A helical minibinder against a bacterial addiction module toxin

The starting design was a 93-residue helical minibinder, modelled lying across the strands and adjoining loops of a bacterial addiction module toxin. All structures and effects described here were predicted, and none rests on a binding measurement.

Target sequence: MYQVILEEPVQRQIRKLDPFVQKRLFRALVKLEKNPRAAGTKKLRGINDLYRLRVGDFRVLYQIEDDKLFVLVVALGHRRDIYRF

Starting binder sequence: EWSEAELFAAALIIALRKAGVSKKIKNKLVDASQEGGDDVEKNFDKVEKEIDKLPADKKLKKKIDKVIKDMKKLYKSSNGDMMKFLKNLLKSQ

Computed backbone of the complex, before any changes:
């Protein structure tokens, strides 16, 4: 199983979200422990080892380190978040 | 799809983690970078100023300075394309 590592800036972003969204994000992230390349994930075109997981209106950017069995979550974004506050 | 600030933070996290920089120092530098918003040049400037303030020894600061210097080089070669910047960064690991 992979270890999912949330970088502190991502953790802070998640903590600002309402509890329902946090729970949904955590459930999706737990699935990455078993298979970080499962259905619902997408490899970013032209970029090795960088993936996107969509969770509702949010997207998670993560790197897979297969040699260490790590999933490093490096960004959390909102779809079309030009006016995000 | 992602903001420049978000992609810069991701790039900085990846680079500092690869270099073995502690979680505490990494977090300070990433936070400082975000004061520059969606302006990558300001993000680099904020990081460099924060490095000067670190209570770390000279050897560690020199190591971090080299990481930032290498990142600037990769960003310049990406011609402002943040996704290409990330691609080049991941290749250099």
């Amino acid at each position: 199983m992979y270890q999912v590592i949330l970088e502190e800036p991502v953790q802070r972003q998640i903590r600002k979200l309402d509890p329902f969204v946090q729970k949904r994000l955590f459930r999706a992230l737990v699935k990455l422990e078993k298979n970080p390349r499962a259905a619902g994930t997408k490899k970013l075109r032209g970029i090795n080892d960088l993936y996107r997981l969509r969770v509702g209106d949010f997207r998670v950017l993560y790197q897979i380190e297969d040699d260490k069995l790590f999933v490093l979550v490096v960004a959390l974004g909102h779809r079309r978040d030009i006016y995000r506050f | 799809e992602w903001s420049e600030a978000e992609l810069f933070a991701a790039a900085l996290i990846i680079a500092l983690r690869k270099a073995g920089v502690s979680k505490k120092i990494k977090n300070k530098l990433v936070d400082a970078s975000q004061e520059g918003g969606d302006d990558v040049e300001k993000n680099f400037d904020k990081v460099e100023k924060e490095i000067d303030k670190l209570p770390a020894d000279k050897k560690l600061k020199k190591k971090i300075d080299k990481v930032i210097k290498d990142m600037k080089k990769l960003y310049k070669s990406s011609n402002g394309d943040m996704m290409k910047f990330l691609k080049n960064l991941l290749k250099s690991q």

Near the binder's amino terminus, Trp2 lay against the target's Arg52, Arg59, Leu61 and Gly77. From helix 1, Ala10 and Ile13 covered target Val74, and Arg17 reached target Glu65. Helix 2 ran past the target's Glu7, Glu8, Pro9 and Arg12, while helix 5 rested on its Leu44, Ile47 and Leu50. Each trial made replacements in the binder and was compared with the baseline, the best design up to that point.

Trial 1 was Arg17His, in helix 1, where the arginine formed a salt bridge with target Glu65 and leaned on Leu72. The predicted result was essentially unchanged, and the baseline stayed. Histidine hydrogen-bonded to Glu65 and touched both Phe70 and Leu72, while binder Ile13 and Ile14 picked up contacts with target Leu72 and Val74. The added packing may have offset the lost charge pair.

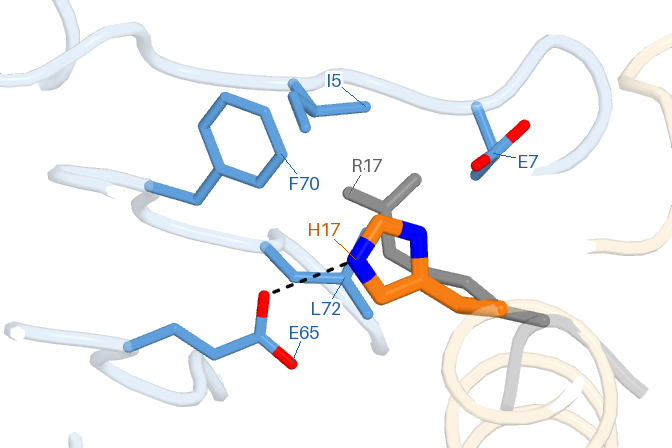
Arg17His beside target Glu65, Phe70 and Leu72, with the old side chain gray, the new one orange and target residues blue, as in all close-ups. The close-ups each come from a single predicted structure, whose polar contacts are dashed; the text counts only contacts that most of the models share.

Trial 2 combined Glu6Lys + Ile13His in helix 1. Glu6 sat near the like charge of target Asp81, and Ile13 lay against target Glu7 and Val74. The pair gave a predicted loss, and the binder could no longer be placed reliably. A polar ring may suit the valine surface poorly, although the two effects could not be separated.

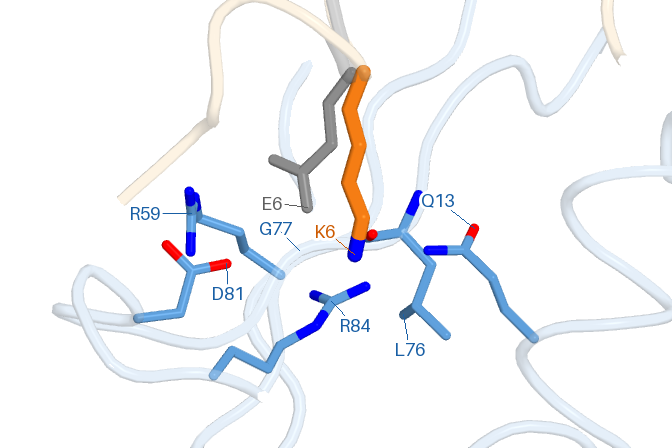
Glu6Lys, overlaid on the earlier design's pose, near target Gln13, Arg59 and Asp81.

Trial 3, Lys26Ile + Asp31Glu, altered two salt bridges from helix 2, those of Lys26 to target Glu7 and Asp31 to target Arg12. A predicted loss followed, with no dependable model of the complex. Isoleucine cannot pair with a carboxylate, and glutamate keeps the charge of aspartate but extends its reach. Either could have been responsible.

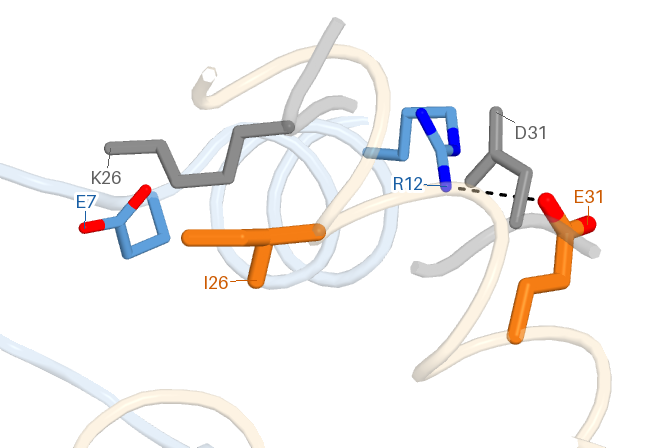
Lys26Ile + Asp31Glu with target Glu7 and Arg12.

In trial 4, Glu6Trp + Leu86Lys replaced the acid near target Asp81 and a helix 5 leucine that grazed target Leu50. This was a predicted loss, and the binder's position became uncertain. The bulky indole may have crowded the interface, or the lysine may have been ill suited to nonpolar surroundings.

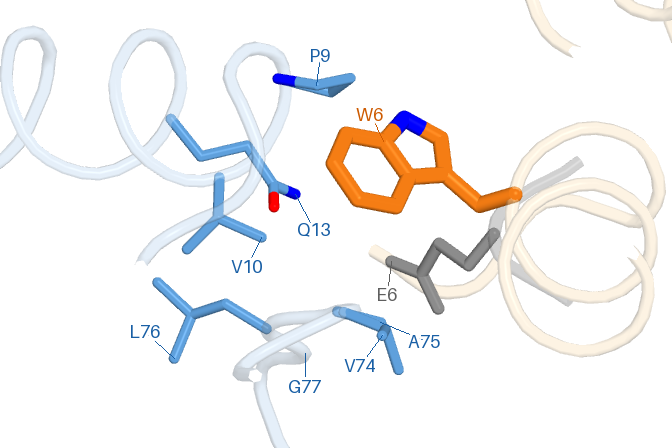
Glu6Trp among target Pro9, Gln13, Val74 and Leu76.

Trial 5 paired Glu1Arg + Leu86Ala. The terminal Glu1 made a backbone hydrogen bond to target Arg59, and Leu86 lay at the edge of target Leu50. The variant showed a predicted loss and had no well-defined placement. Repulsion between arginines was one possible cause, and a gap left by the smaller alanine was another.

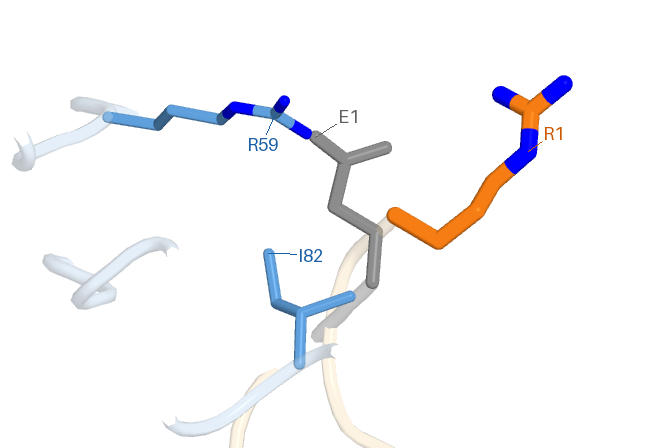
Glu1Arg near target Arg59 and Ile82.

Trial 6 introduced Lys23Gln + Leu90Met. Lys23, in helix 2, brushed target Glu8, and Leu90, in helix 5, rested on target Leu50. The outcome was a large predicted gain, and the variant became the baseline. Gln23 hydrogen-bonded to target Glu7 and the backbone of Glu8, while Met90 spread across target Ile47, Asp49, Leu50 and Gln63. Binder Ile14 and Met83 also reached target Val74 and Arg45, respectively, and Lys87 left target Gly46. The flexible methionine seemed to fit the site more fully, but the credit belonged to the pair.

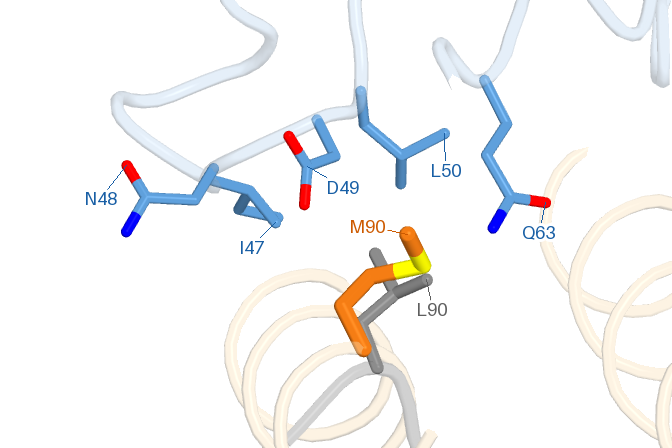
Leu90Met against target Ile47, Asp49, Leu50 and Gln63.

Trial 7 tested Lys91Ala, at a helix 5 position with no consistent target contact. The prediction showed no appreciable change, and the replacement was not kept. Alanine also stayed clear of the target, so this side chain appeared to matter little to recognition.

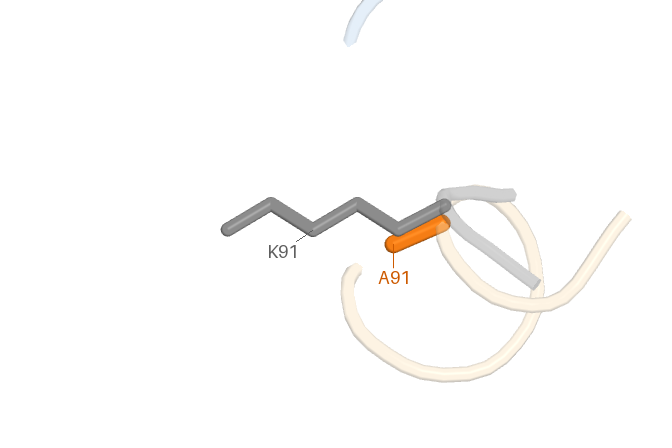
Lys91Ala, with no target residue near enough to be drawn.

Trial 8 was Lys26Arg, at the salt bridge to target Glu7. It brought a predicted gain and was carried forward. Arginine kept the bridge, while Gln23 gave up its hydrogen bonds and Ile14 its contact with target Val74. A guanidinium group can engage a carboxylate over a broader front than an amine, which may have helped, but the contacts alone did not explain the gain.

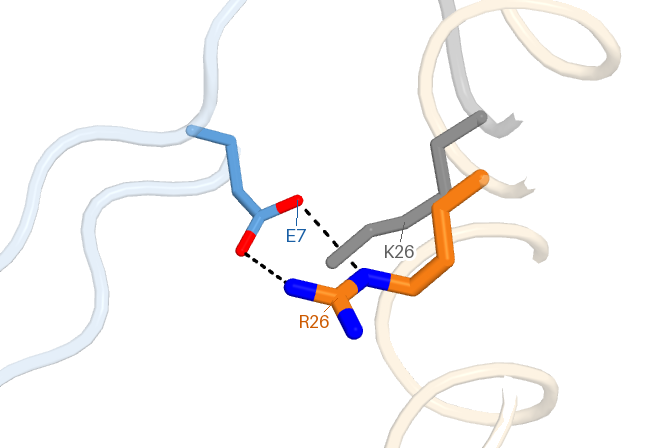
Lys26Arg opposite target Glu7.

Trial 9 made Gln23Asp + Met83Gln. Gln23 now only skimmed target Leu6, Glu7 and Glu8, and Met83, in helix 5, lay on target Leu44 and Arg45. Together they produced a predicted loss. Asp23 put a negative charge beside target Glu7, and Gln83 made only faint contact with target Arg45 and Ile47. Both repulsion and weaker nonpolar packing probably contributed.

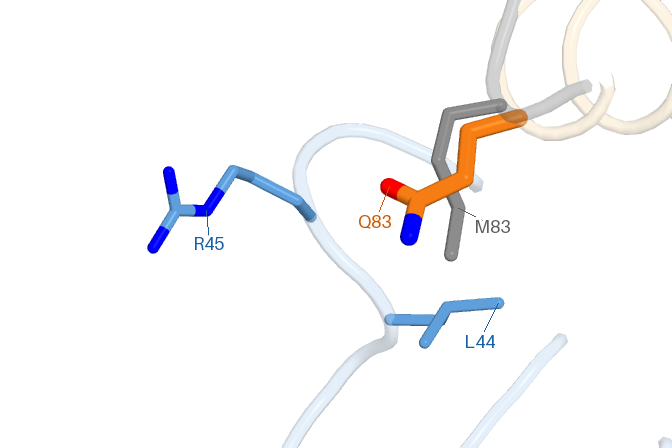
Met83Gln beside target Leu44 and Arg45.

Trial 10 was Trp2Tyr + Glu6Asp. Trp2 covered target Arg59, Val60, Leu61, Ala75 and Gly77, while Glu6 lightly met the target from Ala75 to His78. The predicted loss was large. Tyr2 left Val60 and reached Leu76 and Phe85, Asp6 hydrogen-bonded to target Gln13, and binder Glu1 formed a backbone bond with target His78. Meanwhile, binder Asn27 lost a hydrogen bond to target Arg12, and Met83 lost contact with target Arg45. The new contacts may have reflected an unfavorable shift of the binder, which could not be assigned to either replacement.

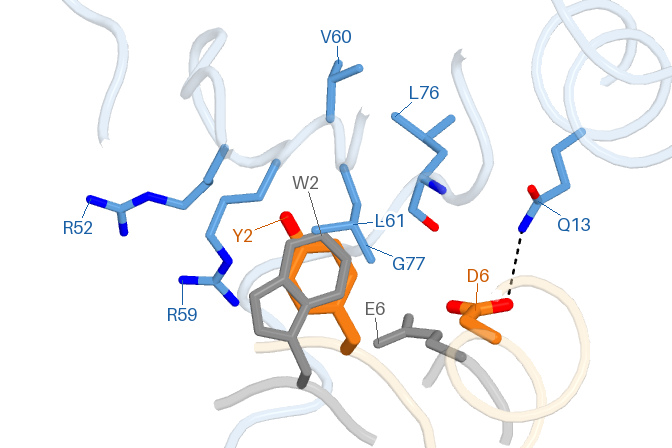
Trp2Tyr + Glu6Asp among target Gln13, Arg59, Val60, Leu61 and Leu76.

Trial 11 joined Glu1Ser + Leu7Arg. Glu1 lay against target Arg59 with its backbone hydrogen bond, and Leu7, in helix 1, made glancing contact with target Leu44 and Leu61. A large predicted loss resulted, and the arrangement of the complex was unresolved. The pair removed an acid from a basic region and put a charge beside target leucines, either of which could have been costly.

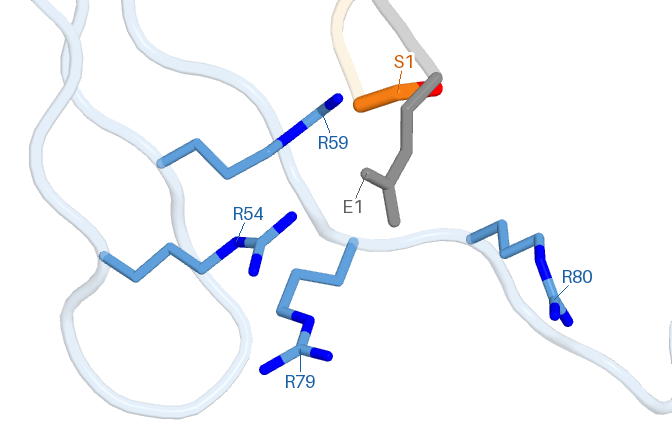
Glu1Ser, overlaid on the earlier design's pose, near target Arg54, Arg59, Arg79 and Arg80.

Trial 12 made the single replacement Asp31Leu, at the salt bridge to target Arg12. It caused a large predicted loss, leaving no trustworthy placement for the binder. Leucine offers the arginine neither charge nor hydrogen bonds, so the bridge was probably an important anchor for helix 2.

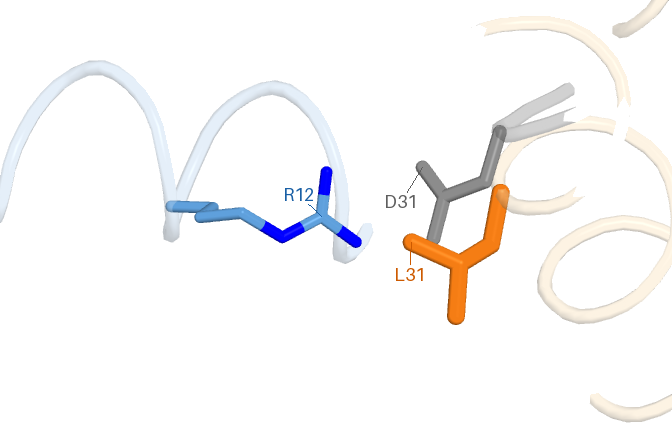
Asp31Leu opposite target Arg12.

Trial 13 combined Arg17Glu + Met90Gln. Arg17 paired with target Glu65 and touched Leu72, and Met90 occupied the site around target Ile47 and Leu50. The variant suffered a large predicted loss and could not be positioned with confidence. An acid facing Glu65 would be repelled, and an amide would cover the nonpolar site poorly, so both were plausible causes.

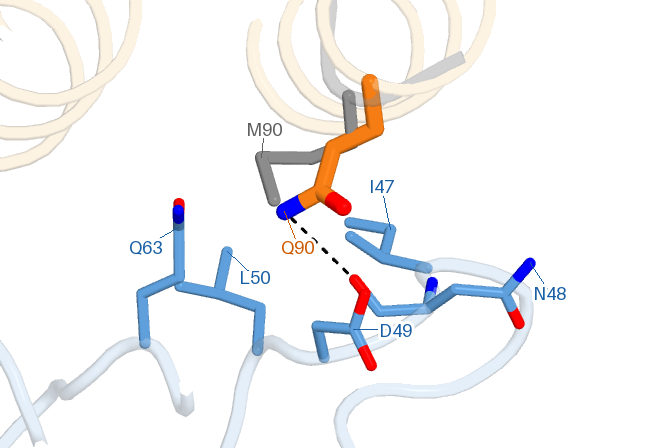
Met90Gln near target Ile47, Asp49, Leu50 and Gln63.

Trial 14 was Trp2Phe + Lys91Ala, changing the ring over target Arg59, Val60, Leu61, Ala75 and Gly77 and the lysine that lacked a lasting contact. This gave a predicted gain, and both replacements entered the baseline. Phe2 reached target Leu44 and Arg52 while keeping Arg59, Val60, Leu61 and Gly77, although binder Glu1 lost its backbone bond to Arg59. Ala91 remained away from the target and had been neutral on an earlier baseline. The likelier source was therefore phenylalanine, whose compact, nonpolar ring may have seated better.

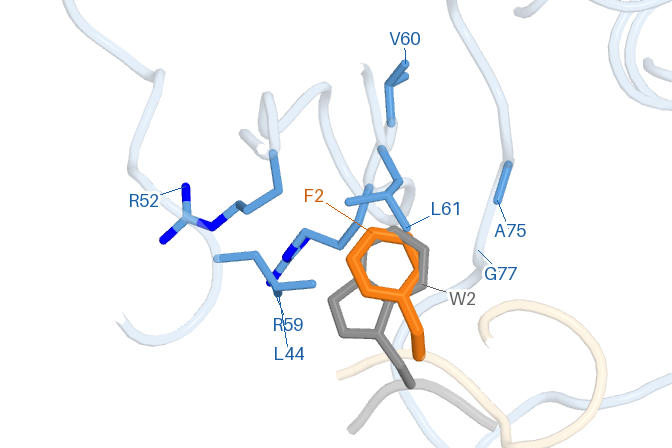
Trp2Phe among target Leu44, Arg52, Arg59, Val60, Leu61 and Gly77.

In trial 15, Gln23Met + Met90Tyr replaced a glutamine grazing target Leu6 and Glu8 and the methionine spanning target Ile47, Asp49, Leu50 and Gln63. The result was a large predicted loss. Met23 made only marginal contacts, and Tyr90 touched Ile47, Asn48 and Asp49 but no longer Leu50 or Gln63. Binder Phe2 also left target Leu44 and Val60, and Met83 left Arg45. The rigid ring may have been unable to follow methionine into the site, though it was not tested alone.

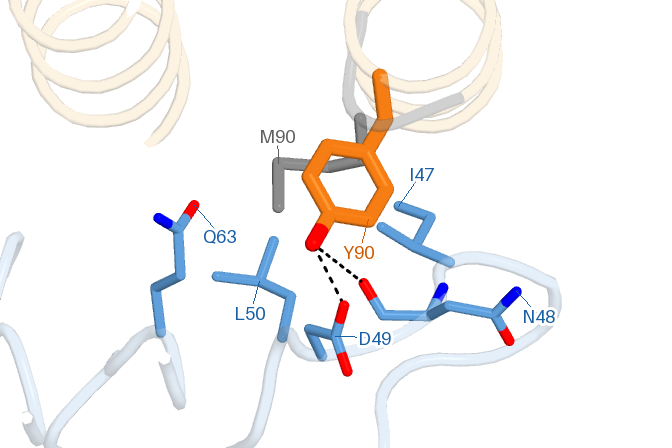
Met90Tyr beside target Ile47, Asn48, Asp49, Leu50 and Gln63.

Trial 16 paired Leu7Glu + Arg17Lys. Leu7 bordered target Leu44 and Leu61, while Arg17 bridged to target Glu65, lay on Phe70 and Leu72, and sat near the like charge of Lys68. A predicted loss ensued. The binder's new Glu7 found no stable partner, and Lys17 kept Glu65 and Leu72 but lost Phe70. Preserving the salt bridge was not enough, perhaps because both replacements reduced nonpolar contact.

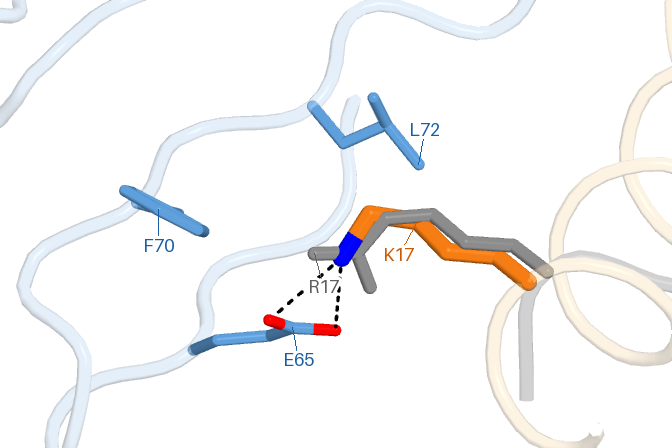
Arg17Lys with target Glu65, Phe70 and Leu72.

Trial 17 was Arg17His + Asn27Gly. Arg17 again lay among target Glu65, Lys68, Phe70 and Leu72, and Asn27, in helix 2, touched target Glu8 and hydrogen-bonded to Arg12. The pair yielded a predicted gain and became the baseline. His17 hydrogen-bonded to Glu65 and kept Phe70 and Leu72, without the repulsion from Lys68. Gly27 only brushed target Pro9 and Arg12, and Gln23 gained a hydrogen bond to the backbone of target Leu6. Glycine may have let helix 2 settle differently. Histidine alone had been neutral, but on a different baseline, so the division of credit remained uncertain.

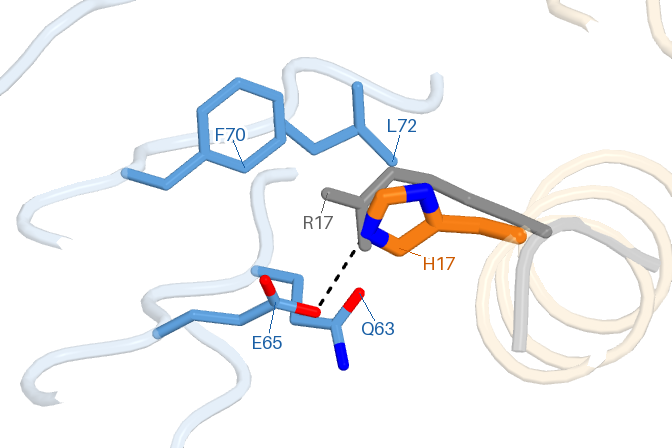
Arg17His with target Gln63, Glu65, Phe70 and Leu72.

The best design overall was that of trial 17, carrying Trp2Phe + Arg17His + Lys23Gln + Lys26Arg + Asn27Gly + Leu90Met + Lys91Ala. It showed a large predicted gain over the start, with a confidently modelled interface.

Final binder sequence: EFSEAELFAAALIIALHKAGVSQKIRGKLVDASQEGGDDVEKNFDKVEKEIDKLPADKKLKKKIDKVIKDMKKLYKSSNGDMMKFLKNLMASQ

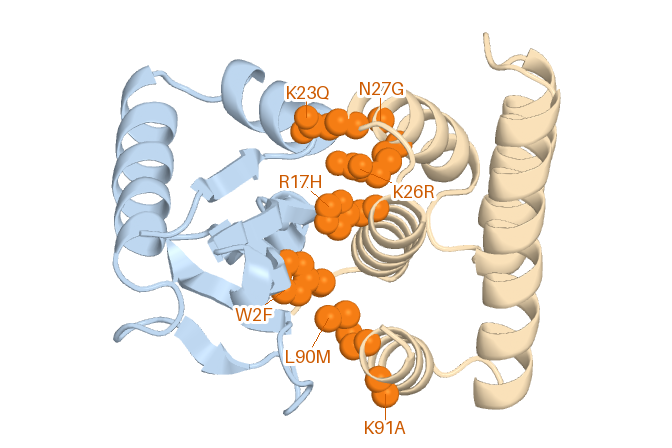
The final complex, with the target pale blue, the binder pale orange and the side chains that differ from the start as orange spheres.

The predictions favored a binder with well-fitted nonpolar side chains flanked by complementary charges. Phenylalanine suited binder position 2, against target Leu44, Arg52, Arg59 and Leu61. Ala10 and Ile13 covered target Val74, and Met83, Leu86 and Met90 covered the region from target Leu44 to Leu50, with Met90 extending to Gln63. The clearest polar preferences, each tested alone, were arginine over lysine at position 26, facing target Glu7, and aspartate over leucine at position 31, facing target Arg12. Position 17 accepted histidine or arginine, both able to engage target Glu65 while lying on Phe70 and Leu72. The final design also had Glu1 paired with target Arg45, Gln23 bonded to the target backbone and glycine at position 27, while position 91 appeared indifferent.

The predictions disfavored removing the charged partner of target Arg12. On the weaker evidence of paired replacements, they also argued against acids facing target Glu7 or Glu65, charges in place of binder Leu7 or Leu86, polar substitutes for Ile13, Met83 or Met90, and tyrosine at position 2 or 90.